# Mutating a nanobody against methylglyoxal synthase

The target is bacterial methylglyoxal synthase: MKILIVTHDEVKPWQVKKLRRLFEPEEIKAVFSSSSSGVSTDIIEDQILQGGAVAFTHPDKDWLGVAVAVLNTAMSGKGMVLAFSGKKIIKITNGVISKH

The starting nanobody, numbered sequentially along its chain: QVQLVESGGGSVQAGGSLRLSCAASGYISSILQMGWFRQAPGKEREGVAALVTANGRPYYADSVKGRFTVSLDNAKNTVYLQMNSLKPEDTALYYCAAFSLDRSPDGGFELHWYWGQGTQVTVSA

All structures and binding effects described here come from computation, not from measurement.

Step 1. Q: The binder's Gln33 rests against target Leu71, and its Trp113 covers target Val70, Gly95 and Ile97. What does Gln33Leu + Trp113Leu do? A: Predicted binding is weaker, so the starting design remains the incumbent, the best so far. Leu33 still meets Leu71, but Leu113 reaches only Gly95. Losing the broad ring probably uncovers nonpolar surface, though either mutation could contribute.

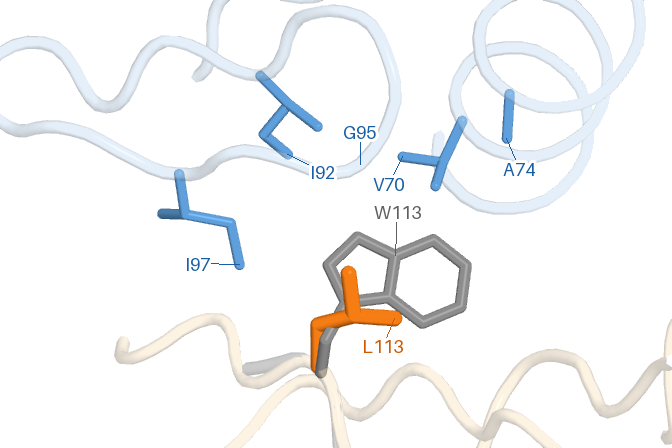
Trp113Leu, with the old side chain in gray, the new one in orange, and target residues including Val70, Gly95 and Ile97 in blue. The close-ups each come from a single predicted structure, whose polar contacts are dashed; the text follows the consensus of the predictions, so the two can differ.

Step 2. Q: Binder Ala50 touches target Leu71, while binder Leu111 lies on the target's strand residues Ile90 and Ile92. How does Ala50Met + Leu111Ile fare? A: Predicted affinity decreases sharply. Both positions keep their partners, and Met50 adds target Met75 while Ile111 adds target Ile97. These extra contacts do not explain the loss, although a longer or differently branched side chain may fit with strain.

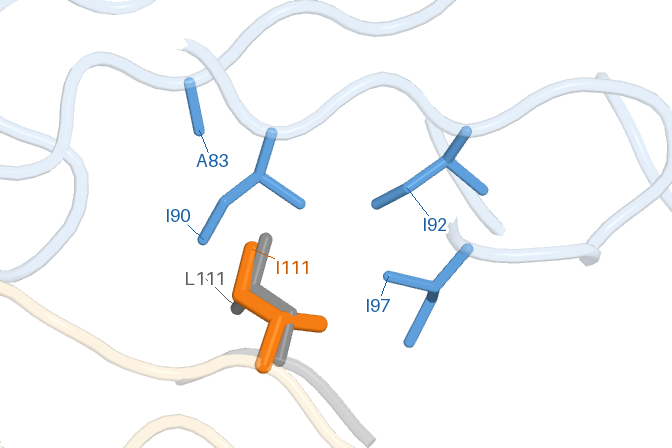
Leu111Ile beside target Ala83, Ile90, Ile92 and Ile97.

Step 3. Q: The binder's Phe99 bridges Val70 on a target helix and Ile92 on a target strand. What happens when Phe99Tyr adds a hydroxyl? A: The mutation is predicted to destabilize the complex. Tyr99 keeps Val70 but loses Ile92, and binder Leu111 and Trp113 also lose some packing. Binder Gln33 gains a hydrogen bond to the backbone of target Ala67, apparently too little to offset a polar group in a greasy site.

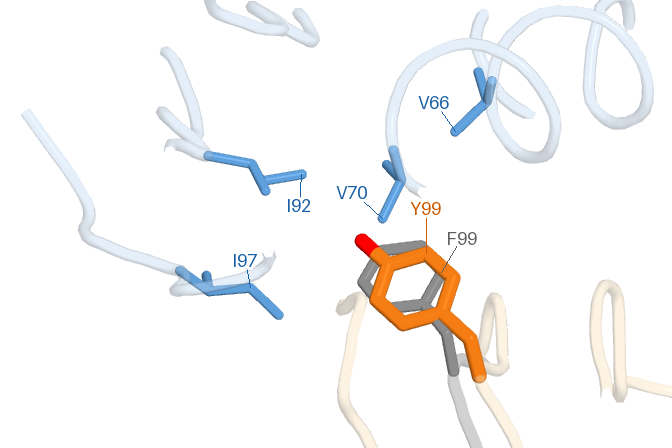
Phe99Tyr among target Val66, Val70, Ile92 and Ile97.

Step 4. Q: Binder Tyr59 hydrogen-bonds to target Glu45 and leans on Leu71 and Asn72, and binder Leu111 contacts target Ile90 and Ile92. What comes of Tyr59Phe + Leu111Ile? A: The pair is inferior by the score. Phe59 keeps its neighbors and adds target Val68, but cannot form the hydrogen bond, while Ile111 again reaches target Ile97. The missing bond is a plausible cause, but so is Leu111Ile, which was also part of step 2.

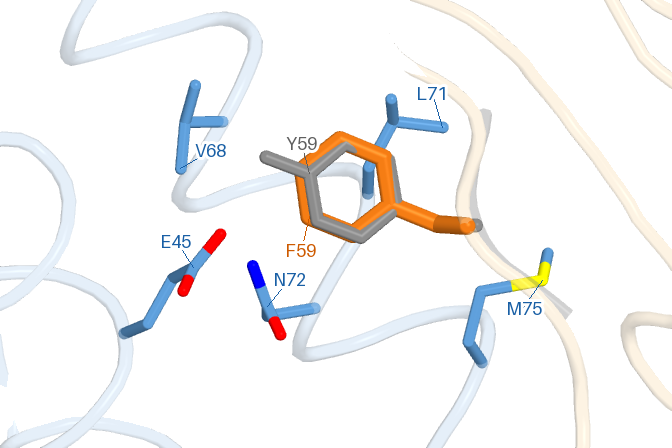
Tyr59Phe with target Glu45, Val68, Leu71 and Asn72.

Step 5. Q: Binder Ala50 sits against target Leu71, and binder Gly108 only grazes target Ser85. What if Ala50Ile + Gly108Phe enlarges both? A: Predicted binding is weaker. Ile50 adds target Met75 and Phe108 settles on target Ser85 and Gly86, while binder Tyr59 loses target Asn72. Together with step 2, this suggests limited room at position 50, though neither step tests it alone.

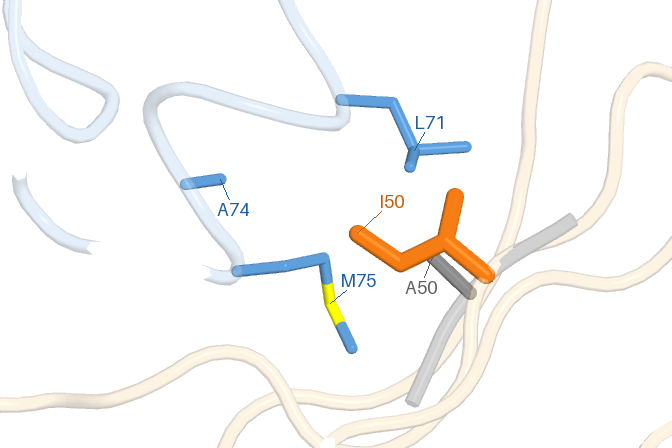
Ala50Ile near target Leu71, Ala74 and Met75.

Step 6. Q: The binder's Ala54 touches target Trp63. Does Ala54Ser make a difference? A: Predicted affinity is about unchanged, and the incumbent stays. Ser54 still touches Trp63, with minor repacking elsewhere. This spot seems to accept a small side chain with or without a hydroxyl.

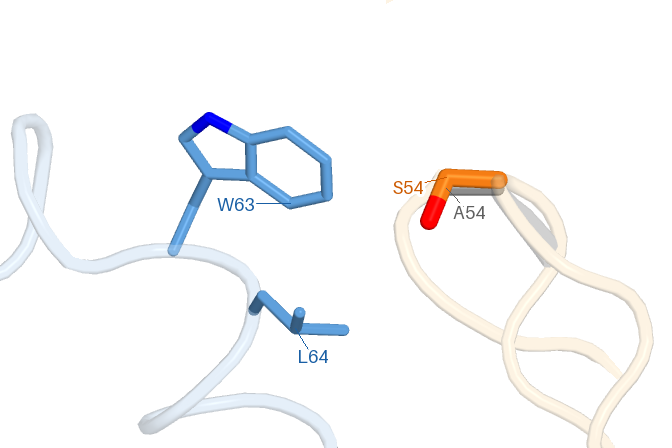
Ala54Ser next to target Trp63 and Leu64.

Step 7. Q: Binder Val52 meets the target helix at Ala67. What is the effect of lengthening it with Val52Leu? A: The two designs are about level by the score, so valine stays. Leu52 spans target Ala67 and Leu71, but binder Leu111 loses target Ile92. The gain in one place may cancel the loss in the other.

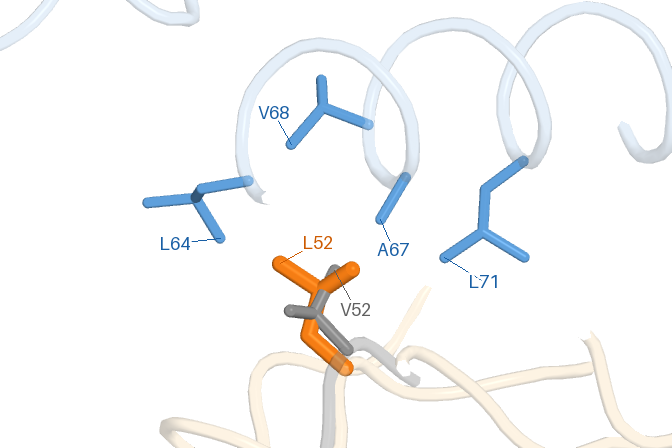
Val52Leu facing target Leu64, Ala67, Val68 and Leu71.

Step 8. Q: Phe99Val replaces the binder ring between target Val70 and Ile92 with a small branched group. How does the complex respond? A: Predicted affinity decreases. Val99 holds only Val70, and binder Trp113 trades target Val70 for Ala74. Both tyrosine and valine lose Ile92, which suggests that bridging helix and strand takes a side chain both long and nonpolar.

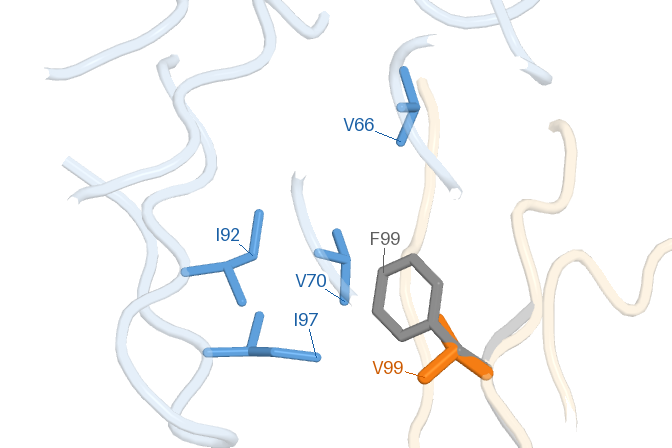
Phe99Val among target Val66, Val70, Ile92 and Ile97.

Step 9. Q: Binder Leu111 contacts target Ile90 and Ile92, and binder Trp113 covers target Val70, Gly95 and Ile97. What does Leu111Tyr + Trp113Tyr bring? A: The pair is predicted to stabilize the complex and gives a new incumbent. Tyr111 keeps both isoleucines and extends to target Val66 and Ala83, while Tyr113 retains Gly95 and Ile97 but not Val70. Wider coverage at 111, with a ring preserved at 113, may explain the gain, but the two effects cannot be separated.

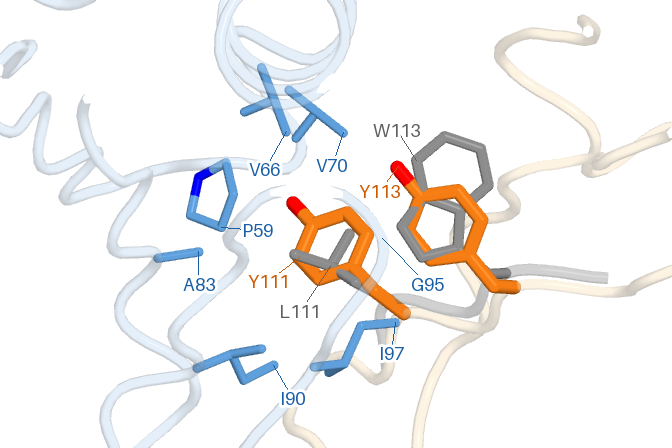
Leu111Tyr + Trp113Tyr with target residues including Val66, Ala83, Ile90, Gly95 and Ile97.

Step 10. Q: In this incumbent, binder Val52 only brushes target Leu64, Ala67, Val68 and Leu71, and binder Glu110 forms a salt bridge with target Lys99. What follows from Val52Leu + Glu110Asp? A: Predicted binding is stronger, and both mutations carry forward. Leu52 sits against Ala67 and Leu71, and the shorter Asp110 preserves the salt bridge. Leucine may fill a gap left by valine. Since it made no clear difference in step 7, however, the benefit could depend on the new tyrosines or come from Asp110.

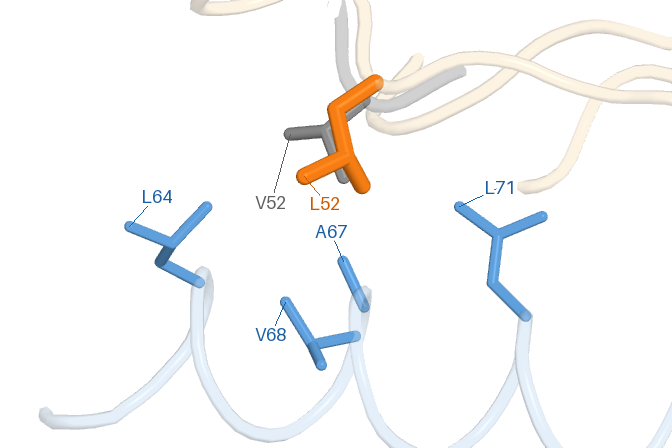
Val52Leu alongside target Leu64, Ala67, Val68 and Leu71.

Step 11. Q: Binder Tyr59 hydrogen-bonds to target Glu45 and touches Leu71, Asn72 and Met75, while binder Phe109 lies against target Pro59, Ser85 and Ile90. How does Tyr59Gln + Phe109Asp compare? A: Predicted affinity holds about steady, and the pair is not adopted. Gln59 keeps Leu71 and Met75 and hydrogen-bonds to Asn72 instead, while Asp109 makes only glancing contact. One hydrogen bond may substitute for another, and the ring at 109 appears dispensable in this combination.

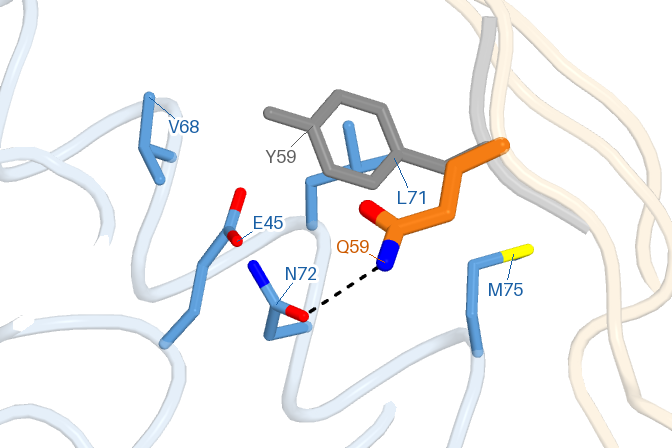
Tyr59Gln with target Glu45, Leu71, Asn72 and Met75.

Step 12. Q: The binder's Tyr113 lies over target Gly95 and Ile97. What does Tyr113Ile do on its own? A: It is far inferior by the score. Ile113 touches the same residues, so its partners alone do not explain the drop. Amid some repacking, binder Phe99 loses target Ile92 and binder Leu32 loses target Ala67. A flat ring probably covers the backbone at a glycine, and supports its own neighbors, better than a branched chain does.

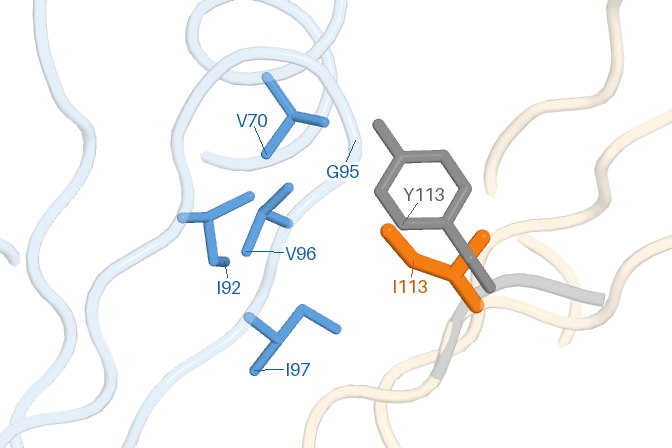
Tyr113Ile near target Val70, Ile92, Gly95 and Ile97.

Step 13. Q: Binder Leu51 hardly reaches target Leu71, and binder Tyr113 rests on target Gly95 and Ile97. What about Leu51Trp + Tyr113Ser? A: Predicted binding is much weaker. The binder's placement is too uncertain for new contacts to be read. Removing the ring at 113 would fit step 12 as a cause, but the bulky Trp51 could also be responsible.

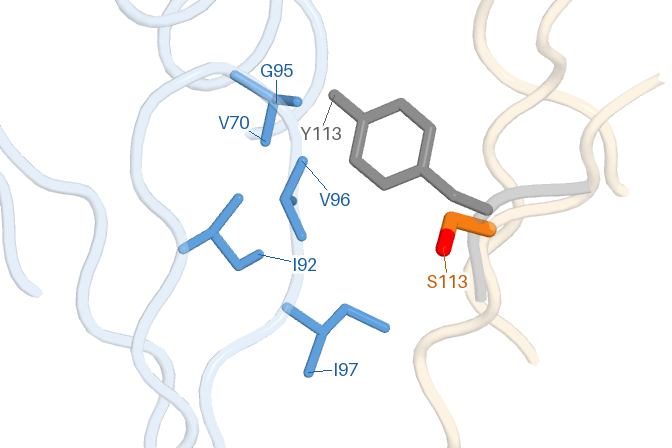
Tyr113Ser with target Val70, Ile92, Gly95 and Ile97.

Step 14. Q: Binder Leu52 contacts target Ala67 and Leu71. What happens with Leu52Gln, similar in size but polar? A: The mutation is predicted to destabilize the complex severely. Gln52 leaves both partners and touches target Val68 instead. This nonpolar helix face accepts valine or leucine, but probably offers an amide nothing to replace its hydrogen bonds with water.

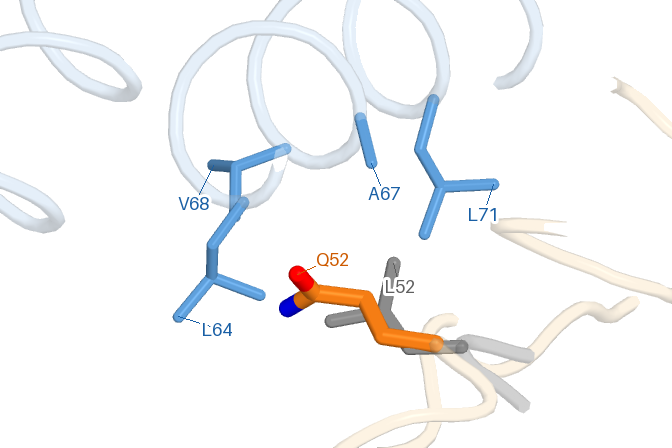
Leu52Gln facing target Leu64, Ala67, Val68 and Leu71.

Step 15. Q: The binder's Gln33 rests against target Leu71. What results when Gln33Ala trims it to a methyl group? A: Predicted affinity increases, and this design becomes the incumbent. Ala33 still touches Leu71, so the contacts give no direct explanation. Alanine may keep the useful packing while avoiding the cost of confining a flexible, polar side chain beside the helix.

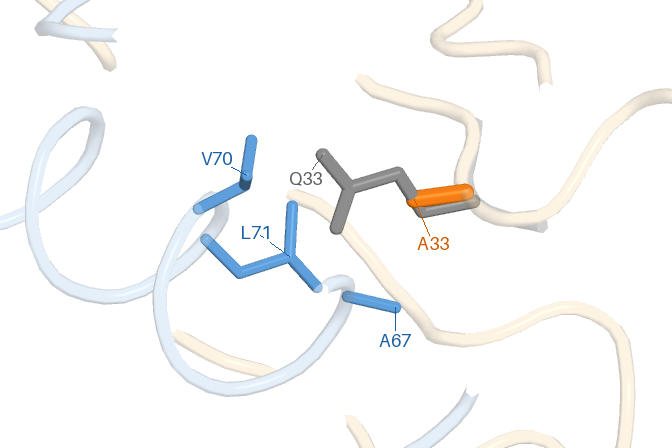
Gln33Ala beside target Ala67, Val70 and Leu71.

Step 16. Q: Binder Tyr59 hydrogen-bonds to target Glu45 and meets Leu71 and Asn72, while binder Tyr113 covers target Gly95 and Ile97. Where does Tyr59Ile + Tyr113Asp lead? A: Predicted binding is weaker, and the incumbent stands. The binder shifts on the target, with Ile59 keeping only Leu71 and Asp113 leaving its patch to hydrogen-bond with target Ser98. The new bonding seemingly fails to repay the lost ring packing and Glu45 bond, though neither mutation can be singled out.

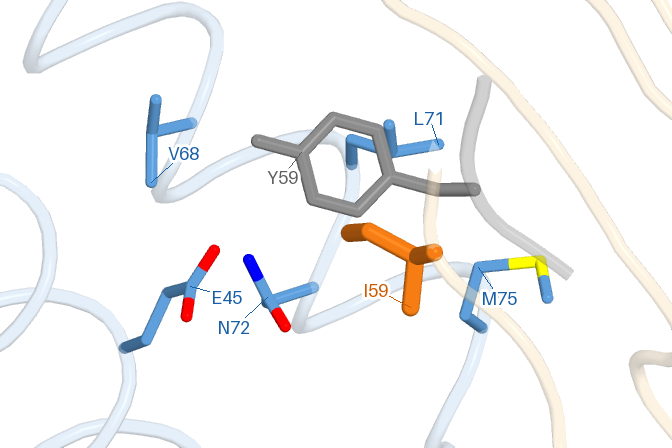
Tyr59Ile with target Glu45, Leu71, Asn72 and Met75.

The best design overall comes from step 15. It carries Gln33Ala + Val52Leu + Glu110Asp + Leu111Tyr + Trp113Tyr, has a confidently modelled interface, and is far superior to the start by the score.

Its sequence is: QVQLVESGGGSVQAGGSLRLSCAASGYISSILAMGWFRQAPGKEREGVAALLTANGRPYYADSVKGRFTVSLDNAKNTVYLQMNSLKPEDTALYYCAAFSLDRSPDGGFDYHYYWGQGTQVTVSA

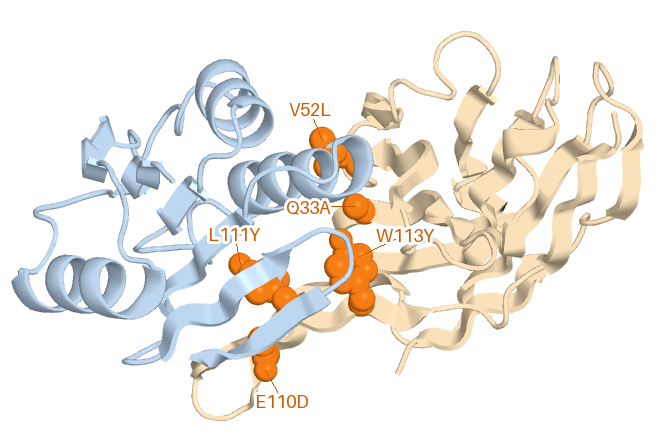
The final complex, with the target in pale blue, the binder in pale orange, and side chains that differ from the start as orange spheres.

What does this target want from a binder? Along the target helix bearing Trp63, Ala67 and Leu71, the predictions favor mostly nonpolar side chains of modest size. On the binder, that means alanine over glutamine at 33, leucine at 52, and probably a small residue at 50. Binder Leu32 and Ala54 cover target Trp63, and serine is tolerated at 54.

Where that helix meets the target's strands, the predictions favor aromatic rings from the binder's CDR3 loop. Phe99 bridges target Val70 and Ile92, Tyr111 spans target Val66, Ile90 and Ile92, and Tyr113 covers target Gly95 and Ile97. Single mutations support the choices at 99 and 113, whereas Tyr111 is tested only as part of a pair.

Around this core, the favored design pairs binder Arg57 with target Glu45 and binder Asp110 with target Lys99. Binder position 59 seems to suit a side chain that both packs and hydrogen-bonds, such as tyrosine or perhaps glutamine.

The predictions argue most directly against glutamine at binder position 52, tyrosine or valine at 99, and isoleucine at 113. Paired mutations also cast doubt on other nonaromatic residues at 113, bulk at 50 and isoleucine at 111, even where they add contacts.